Scientist: The target is a DUF1659 domain-containing protein from Vagococcus, or possibly one domain of it: MKQWESTSLEVYFDVEGETSPKKVSLRNVVQEPEEEAVKGLGQTLGTLSPEEQSYNSSVIVNKSRVL

The starting antibody Fv, numbered sequentially along each chain, is: VH: EVQLLESGGGLVQPGGSLRLSCAASGFTSDYLVETWVRQAPGKGLEWVSSINGFNDRAYYADSVKGRFTISRDNSKNTLYLQMNSLRAEDTAVYYCAKESLSSRLRYLQFLWGRGTLVTVSS VL: DIQMTQSPSSLSASVGDRVTITCRASQSIDNQLNWYQQKPGKAPKLLIYAASSLQSGVPSRFSGSGSGTDFTLTISSLQPEDFATYYCQQDWSVPFTFGQGTKLEIK

Structure prediction before any mutation:
Amino acid sequence: MKQWESTSLEVYFDVEGETSPKKVSLRNVVQEPEEEAVKGLGQTLGTLSPEEQSYNSSVIVNKSRVL
Amino acid sequence: EVQLLESGGGLVQPGGSLRLSCAASGFTSDYLVETWVRQAPGKGLEWVSSINGFNDRAYYADSVKGRFTISRDNSKNTLYLQMNSLRAEDTAVYYCAKESLSSRLRYLQFLWGRGTLVTVSS
Amino acid sequence: DIQMTQSPSSLSASVGDRVTITCRASQSIDNQLNWYQQKPGKAPKLLIYAASSLQSGVPSRFSGSGSGTDFTLTISSLQPEDFATYYCQQDWSVPFTFGQGTKLEIK
């Protein structure tokens, strides 16, 4: 039996002149968050960041316990 | 239900200072983008300032740059707006707004407070 | 700065009417457009984000459309509780500007 425990996000930003994206992590996210809400958050965070940094994508990470 | 509660508004003379606070009632939650929006009497909404919860970078409307400072205290789950060198045109109801994807906010990802009135008058 | 222009500035309508409010951005903002409802003495309430995404708990009679510079909020069948002022807002670039508002009144 699979039981949902938590959802987290990994939000990725491109940084001009760098080959690896920057990642920020968010814990305790709602189960199955709305796709456009996740994208909108990432875009807004990118806008509230230095000019050389822009939103790339997000990864939704689900954790479930098998009993 | 989680509510945002602004405080610190009031009557102040031009050139004076006020500090607004915005606290979430109920459970502590991670707020990712926190914003002040104001509304002058009988007028529309005006964005004042936003702060990014991950990098603590703050951005301001030109009308308040150099006079207002947005900040947050995560230990108290509280957003602040320090307002200095106040002018008559700063008279408005000030709302805080916070964006979160916290599981504690089930149905509401964008929260607004009820507002606090700031009046700048001789 | 991106200017947001709403049309009309006010309108009168009857319960049951289909109502359309438009918002035009002075430059492309892709789909980064939010719609808010505000009743007298109350804080704004988010209705639509990302141009067309309905916020949780908002009735399905509200819908949004558009991208780029031209956006529309539609109320398919007006209810008594929908009489309010409506604002669009872009969150594409700082400053996150609002439209001037559209006051929706009972006819």

Colleague: Every structure and binding outcome here is computed rather than measured.

Scientist: The first trial makes heavy-chain E99→V and L101→N. What happens?

Colleague: The pair is predicted to be severely damaging. In CDR-H3, E99 lies against target L41, while L101 contacts target V29, V38 and L41. Asparagine is a poor chemical match for that greasy patch, but the new complex cannot be modelled reliably, so neither replacement can be singled out.

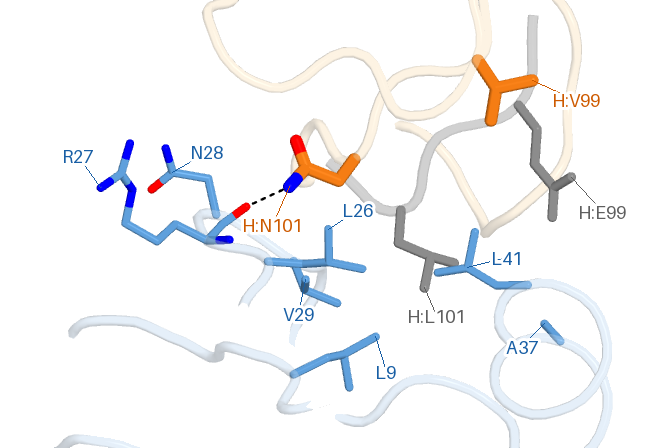
Heavy-chain E99→V and L101→N near target V29 and L41, with old side chains gray, new ones orange and target residues blue. Dashes in these pictures mark polar contacts in a single prediction; only those that persist from model to model count as bonds in the text.

Scientist: What about heavy-chain L32→I, in CDR-H1?

Colleague: The modelled interface improves. Isoleucine keeps leucine's contacts with target L26 and L41 and adds L45, so its different branching may suit this hydrophobic cluster. Heavy-chain F54 also reaches target S25. This becomes the working design.

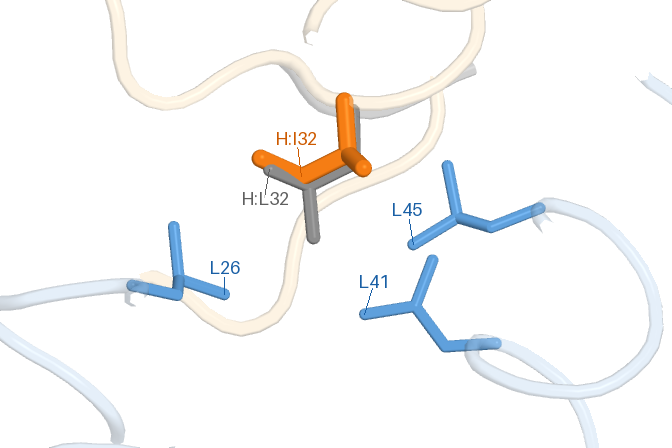
Heavy-chain L32→I beside target L26, L41 and L45.

Scientist: Next come heavy-chain F54→D and N55→D, in CDR-H2.

Colleague: That is expected to be a weaker binder. D54 forms a salt bridge with target K22 and still touches V24, but loses the ring's contacts with S25 and L45. D55 gives up asparagine's hydrogen bonds to target S49 and the L48 backbone. The charge pairing apparently cannot repay those losses.

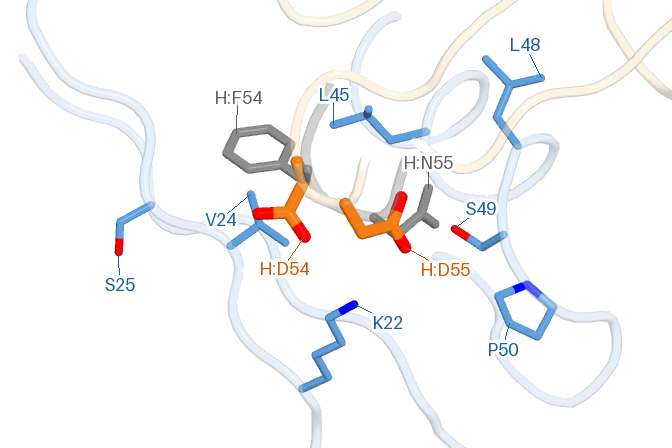
Heavy-chain F54→D and N55→D near target K22, V24, L45 and S49.

Scientist: And heavy-chain Y59→E with light-chain V94→A?

Colleague: The predicted effect is strongly negative. E59 still meets target L48 but lacks tyrosine's hydrogen bond to the S49 backbone, and heavy-chain N55 loses its bond to the target L48 backbone. Light-chain A94 gains a backbone hydrogen bond to target T47, which valine only grazed, but that seems insufficient.

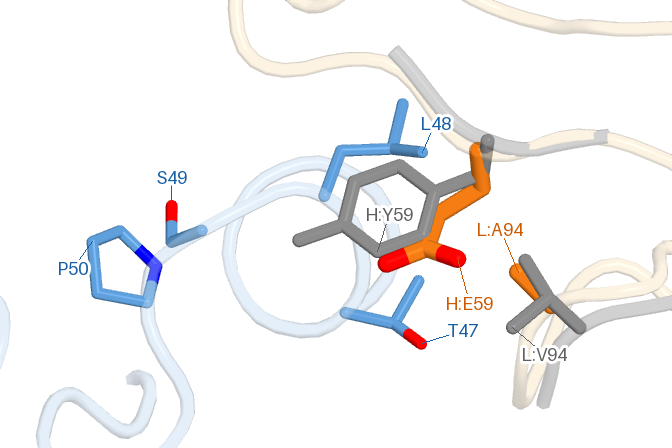
Heavy-chain Y59→E and light-chain V94→A around target T47, L48 and S49.

Scientist: How do heavy-chain D30→N and E99→H fare?

Colleague: The modelled interface deteriorates sharply. Position 30 remains marginal, near target R27, while H99 largely loses glutamate's contact with target L41. Heavy-chain N52 and N55 also lose hydrogen bonds to target L45, L48 and S49, suggesting a disturbance that spreads into CDR-H2.

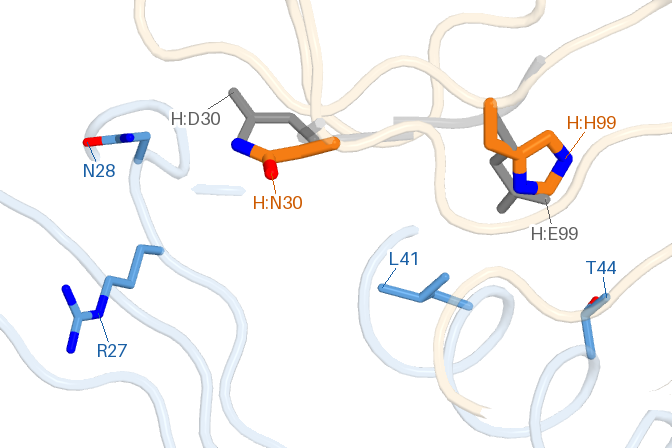
Heavy-chain D30→N and E99→H near target R27, N28 and L41.

Scientist: Suppose we combine heavy-chain S103→D with light-chain Y49→I.

Colleague: This is predicted to be damaging. D103 keeps the backbone pairing with target N28, but loses serine's additional hydrogen bond there and its contact with V30. In the light-chain framework, I49 touches target A37 but no longer E36, which tyrosine covered. Either loss could matter.

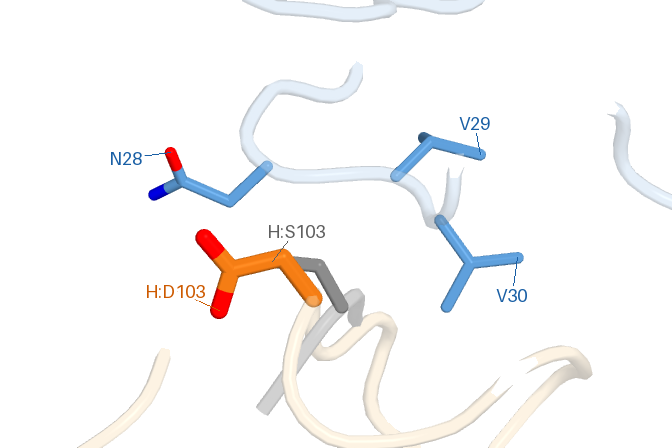
Heavy-chain S103→D beside target N28, V29 and V30.

Scientist: What follows from heavy-chain I32→F and N55→Y?

Colleague: A much weaker binder is expected. F32 keeps target L26 and L41 but not L45. Y55 spreads over target K22, S49, P50 and Q53, hydrogen-bonding to Q53, yet gives up asparagine's bonds to L48 and S49. Broader contact may be no substitute for those bonds, although F32 could also contribute.

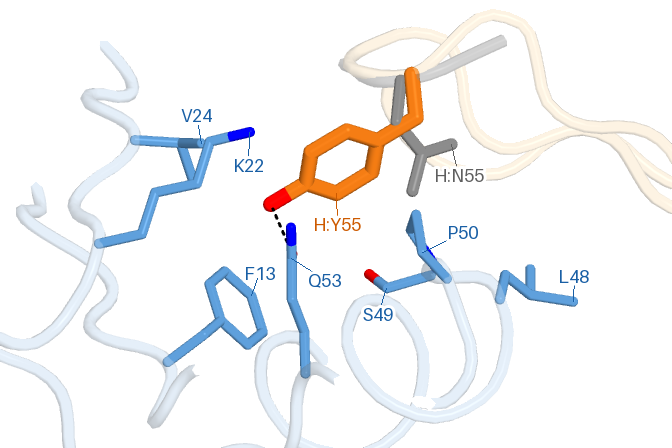
Heavy-chain N55→Y among target K22, S49, P50 and Q53.

Scientist: Now take light-chain F96→Y alone, in CDR-L3.

Colleague: Its predicted effect is heavily negative. The ring still rests against target T47 and L48 and gains a hydrogen bond to T47. However, heavy-chain S103 loses a bond to target N28, and light-chain A50 leaves target E36. Accommodating the hydroxyl may shift the whole fit.

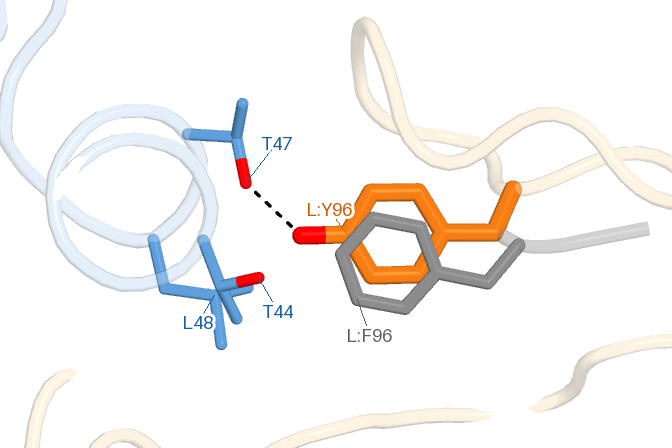
Light-chain F96→Y beside target T44, T47 and L48.

Scientist: What do heavy-chain R106→N and light-chain W92→Y do?

Colleague: Together they are predicted to be advantageous, and both enter the working design. R106 only brushed target V30, and N106 makes no lasting contact, but neighbouring heavy-chain Y107 now settles against V30. Light-chain Y92 retains tryptophan's backbone hydrogen bond to target T47. The new V30 contact may help, though the credit cannot be divided.

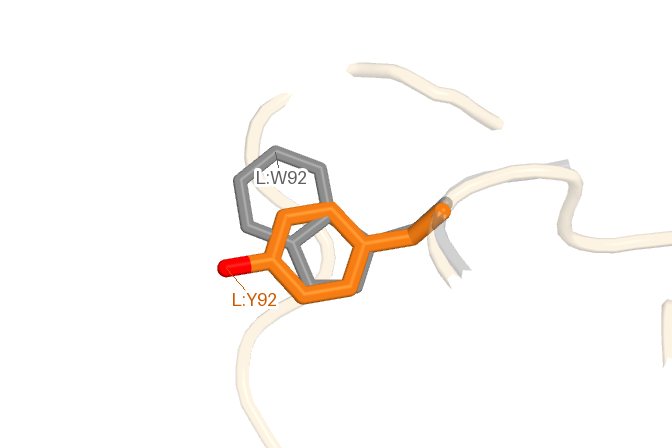
Light-chain W92→Y, with no target residue close enough to be drawn.

Scientist: The next trial pairs heavy-chain I32→Y with E99→L.

Colleague: Here the modelled interface deteriorates greatly. Y32 keeps target L26 and L41, trading L45 for a hydrogen bond to the R27 backbone. L99, although hydrophobic, scarcely reaches target L41. Despite some gains elsewhere, heavy-chain V33, S50 and N52 lose interactions with target T44, L48 and L45, respectively, suggesting a poorer seat on that helix.

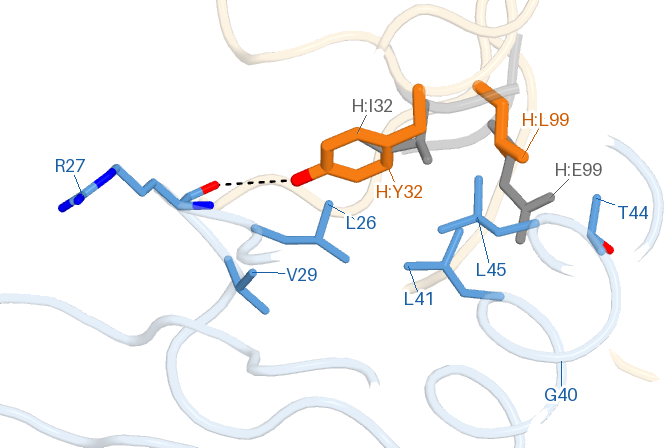
Heavy-chain I32→Y and E99→L near target L26, R27, L41 and L45.

Scientist: How about light-chain Y49→N and S53→G?

Colleague: They are predicted to be very damaging. Y49 covered target E36 and A37, and S53 skimmed E36, but neither smaller residue holds any contact. Heavy-chain L101 also loses target V38. Removing the broad ring plausibly leaves this end of the helix unsupported.

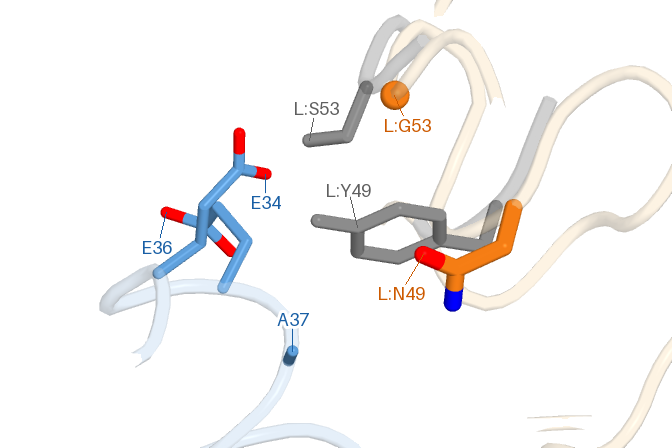
Light-chain Y49→N and S53→G near target E34, E36 and A37.

Scientist: And heavy-chain N52→H by itself?

Colleague: The predicted effect is severely negative. N52 touches target L48 and hydrogen-bonds to the backbones of L45 and L48. With histidine, no dependable binding arrangement emerges. The bulkier ring probably cannot reproduce the amide's geometry.

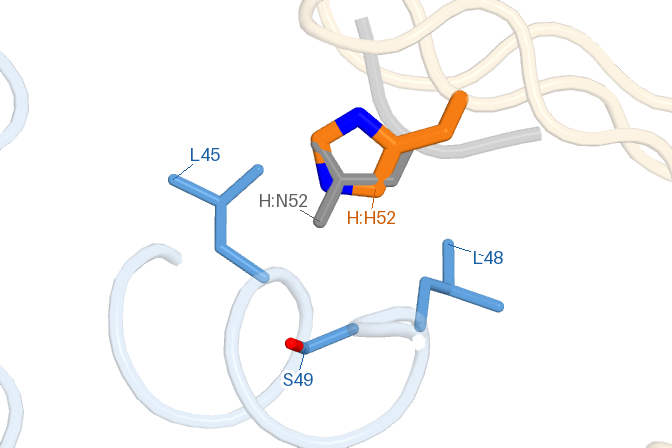
Heavy-chain N52→H beside target L45, L48 and S49.

Scientist: What happens with heavy-chain I32→Y and Y107→H?

Colleague: This is expected to be a stronger binder, and it becomes the working design. Y32 contacts target L26 and L41, and heavy-chain V33 picks up target L45, which position 32 releases. H107 retains tyrosine's contact with target V30. These contacts don't clearly explain the gain. Since Y32 is acceptable here, E99→L looks the likelier liability in their earlier pairing.

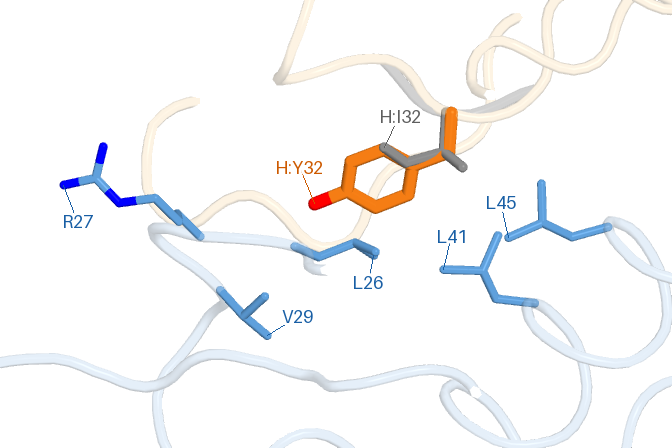
Heavy-chain I32→Y near target L26, L41 and L45.

Scientist: Consider heavy-chain R57→L and Y59→D.

Colleague: The modelled interface deteriorates substantially. L57 keeps arginine's contact with target P50 and adds S49, but D59 hardly reaches L48 and loses the S49 backbone bond. Heavy-chain V33 also loses target L48. As with glutamate earlier, an acid seems a poor substitute for tyrosine here, though neither is tested alone.

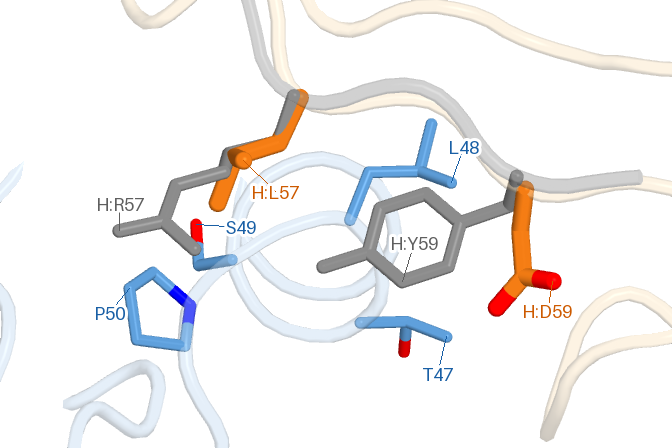
Heavy-chain R57→L and Y59→D beside target L48, S49 and P50.

Scientist: What comes of light-chain N31→S and Y49→H?

Colleague: A far weaker binder is expected. Shortening N31 in CDR-L1 removes its hydrogen bond to target E36, and H49 only brushes E36 and A37. Both replacements retreat from the same patch, suggesting that it needs side chains with enough reach.

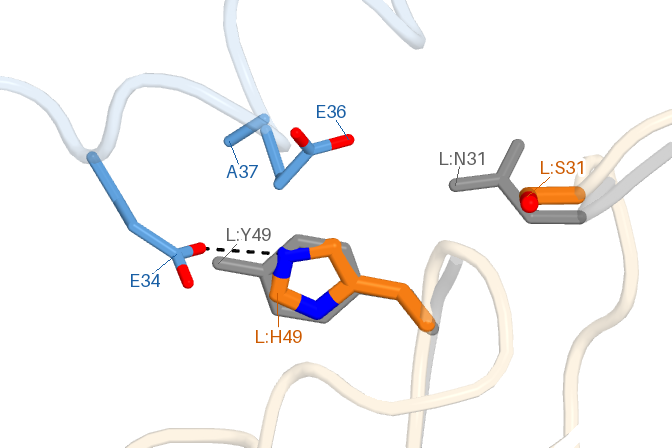
Light-chain N31→S and Y49→H near target E34, E36 and A37.

Scientist: And heavy-chain S102→K?

Colleague: It is predicted to be damaging. Serine lightly touches target N28, V29 and V30. Lysine leans on N28, but heavy-chain R104 loses that contact, and heavy-chain S103 and H107 lose target V30. The long side chain probably displaces its CDR-H3 neighbours.

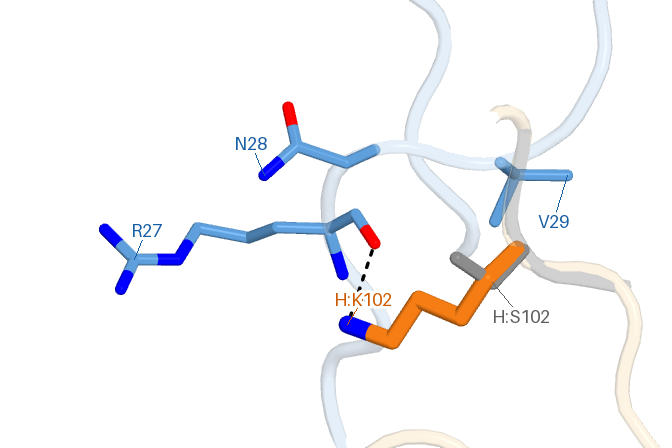
Heavy-chain S102→K beside target R27, N28 and V29.

Scientist: What about heavy-chain S50→K with light-chain V94→A?

Colleague: The predicted effect is strongly negative. S50 sits against target L48, and V94 grazes T47 and L48. The altered complex is too uncertain to read contacts from. A long, charged lysine may crowd that leucine, but V94→A appears in another unfavorable trial and cannot be cleared.

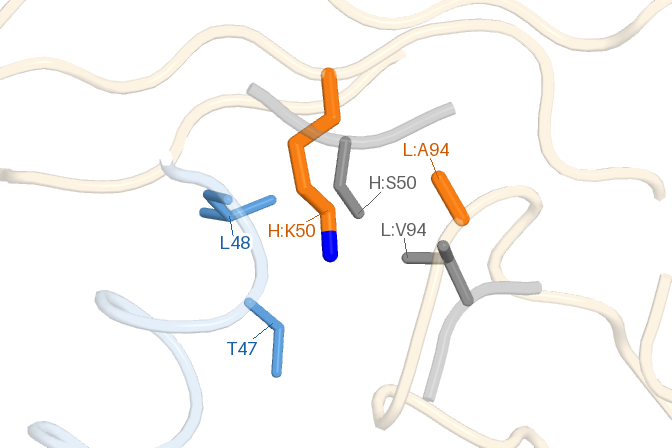
Heavy-chain S50→K and light-chain V94→A near target T47 and L48.

Scientist: Which design is best overall?

Colleague: The working design carrying heavy-chain L32→Y, R106→N and Y107→H, plus light-chain W92→Y. Its interface is confidently modelled, and it is expected to be a much stronger binder than the start: VH: EVQLLESGGGLVQPGGSLRLSCAASGFTSDYYVETWVRQAPGKGLEWVSSINGFNDRAYYADSVKGRFTISRDNSKNTLYLQMNSLRAEDTAVYYCAKESLSSRLNHLQFLWGRGTLVTVSS VL: DIQMTQSPSSLSASVGDRVTITCRASQSIDNQLNWYQQKPGKAPKLLIYAASSLQSGVPSRFSGSGSGTDFTLTISSLQPEDFATYYCQQDYSVPFTFGQGTKLEIK

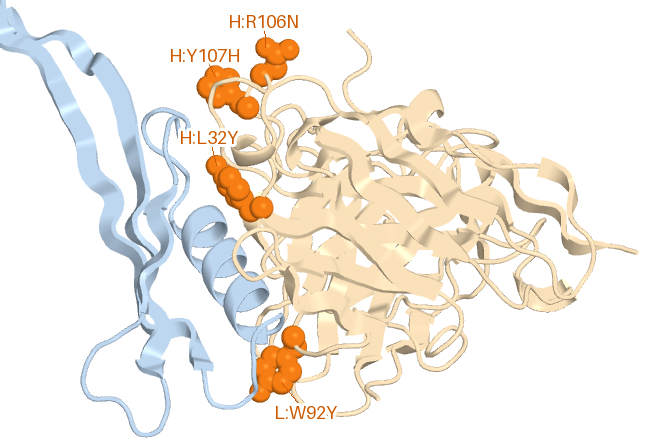
The whole final complex, with the target pale blue, the binder pale orange and side chains that differ from the start as orange spheres.

Scientist: So what does this target want from a binder?

Colleague: The predictions favor hydrophobic cover for target L26, L41, L45 and L48, framed by well-placed hydrogen bonds. On the heavy chain, that means isoleucine or tyrosine at 32, valine at 33, phenylalanine at 54 and leucine at 101. Heavy-chain N52, N55 and Y59 supply the bonds around target L45 to S49, while small serines at 50, 102 and 103 appear to allow a close approach. Heavy-chain E99 is best kept, although its replacements are all paired and its contacts don't explain the preference.

On the light chain, the predictions favor Y49 and N31 at target E36, and phenylalanine at 96 against target T47 and L48. Heavy-chain 106 and 107 and light-chain 92 offer room for change.

They argue against extra bulk at heavy-chain 52 or 102, a hydroxyl at light-chain 96 and, less certainly, acids at heavy-chain 54, 55 and 59 or smaller residues at light-chain 49. A new salt bridge or hydrogen bond seems to offer little when it unsettles the contacts already in place.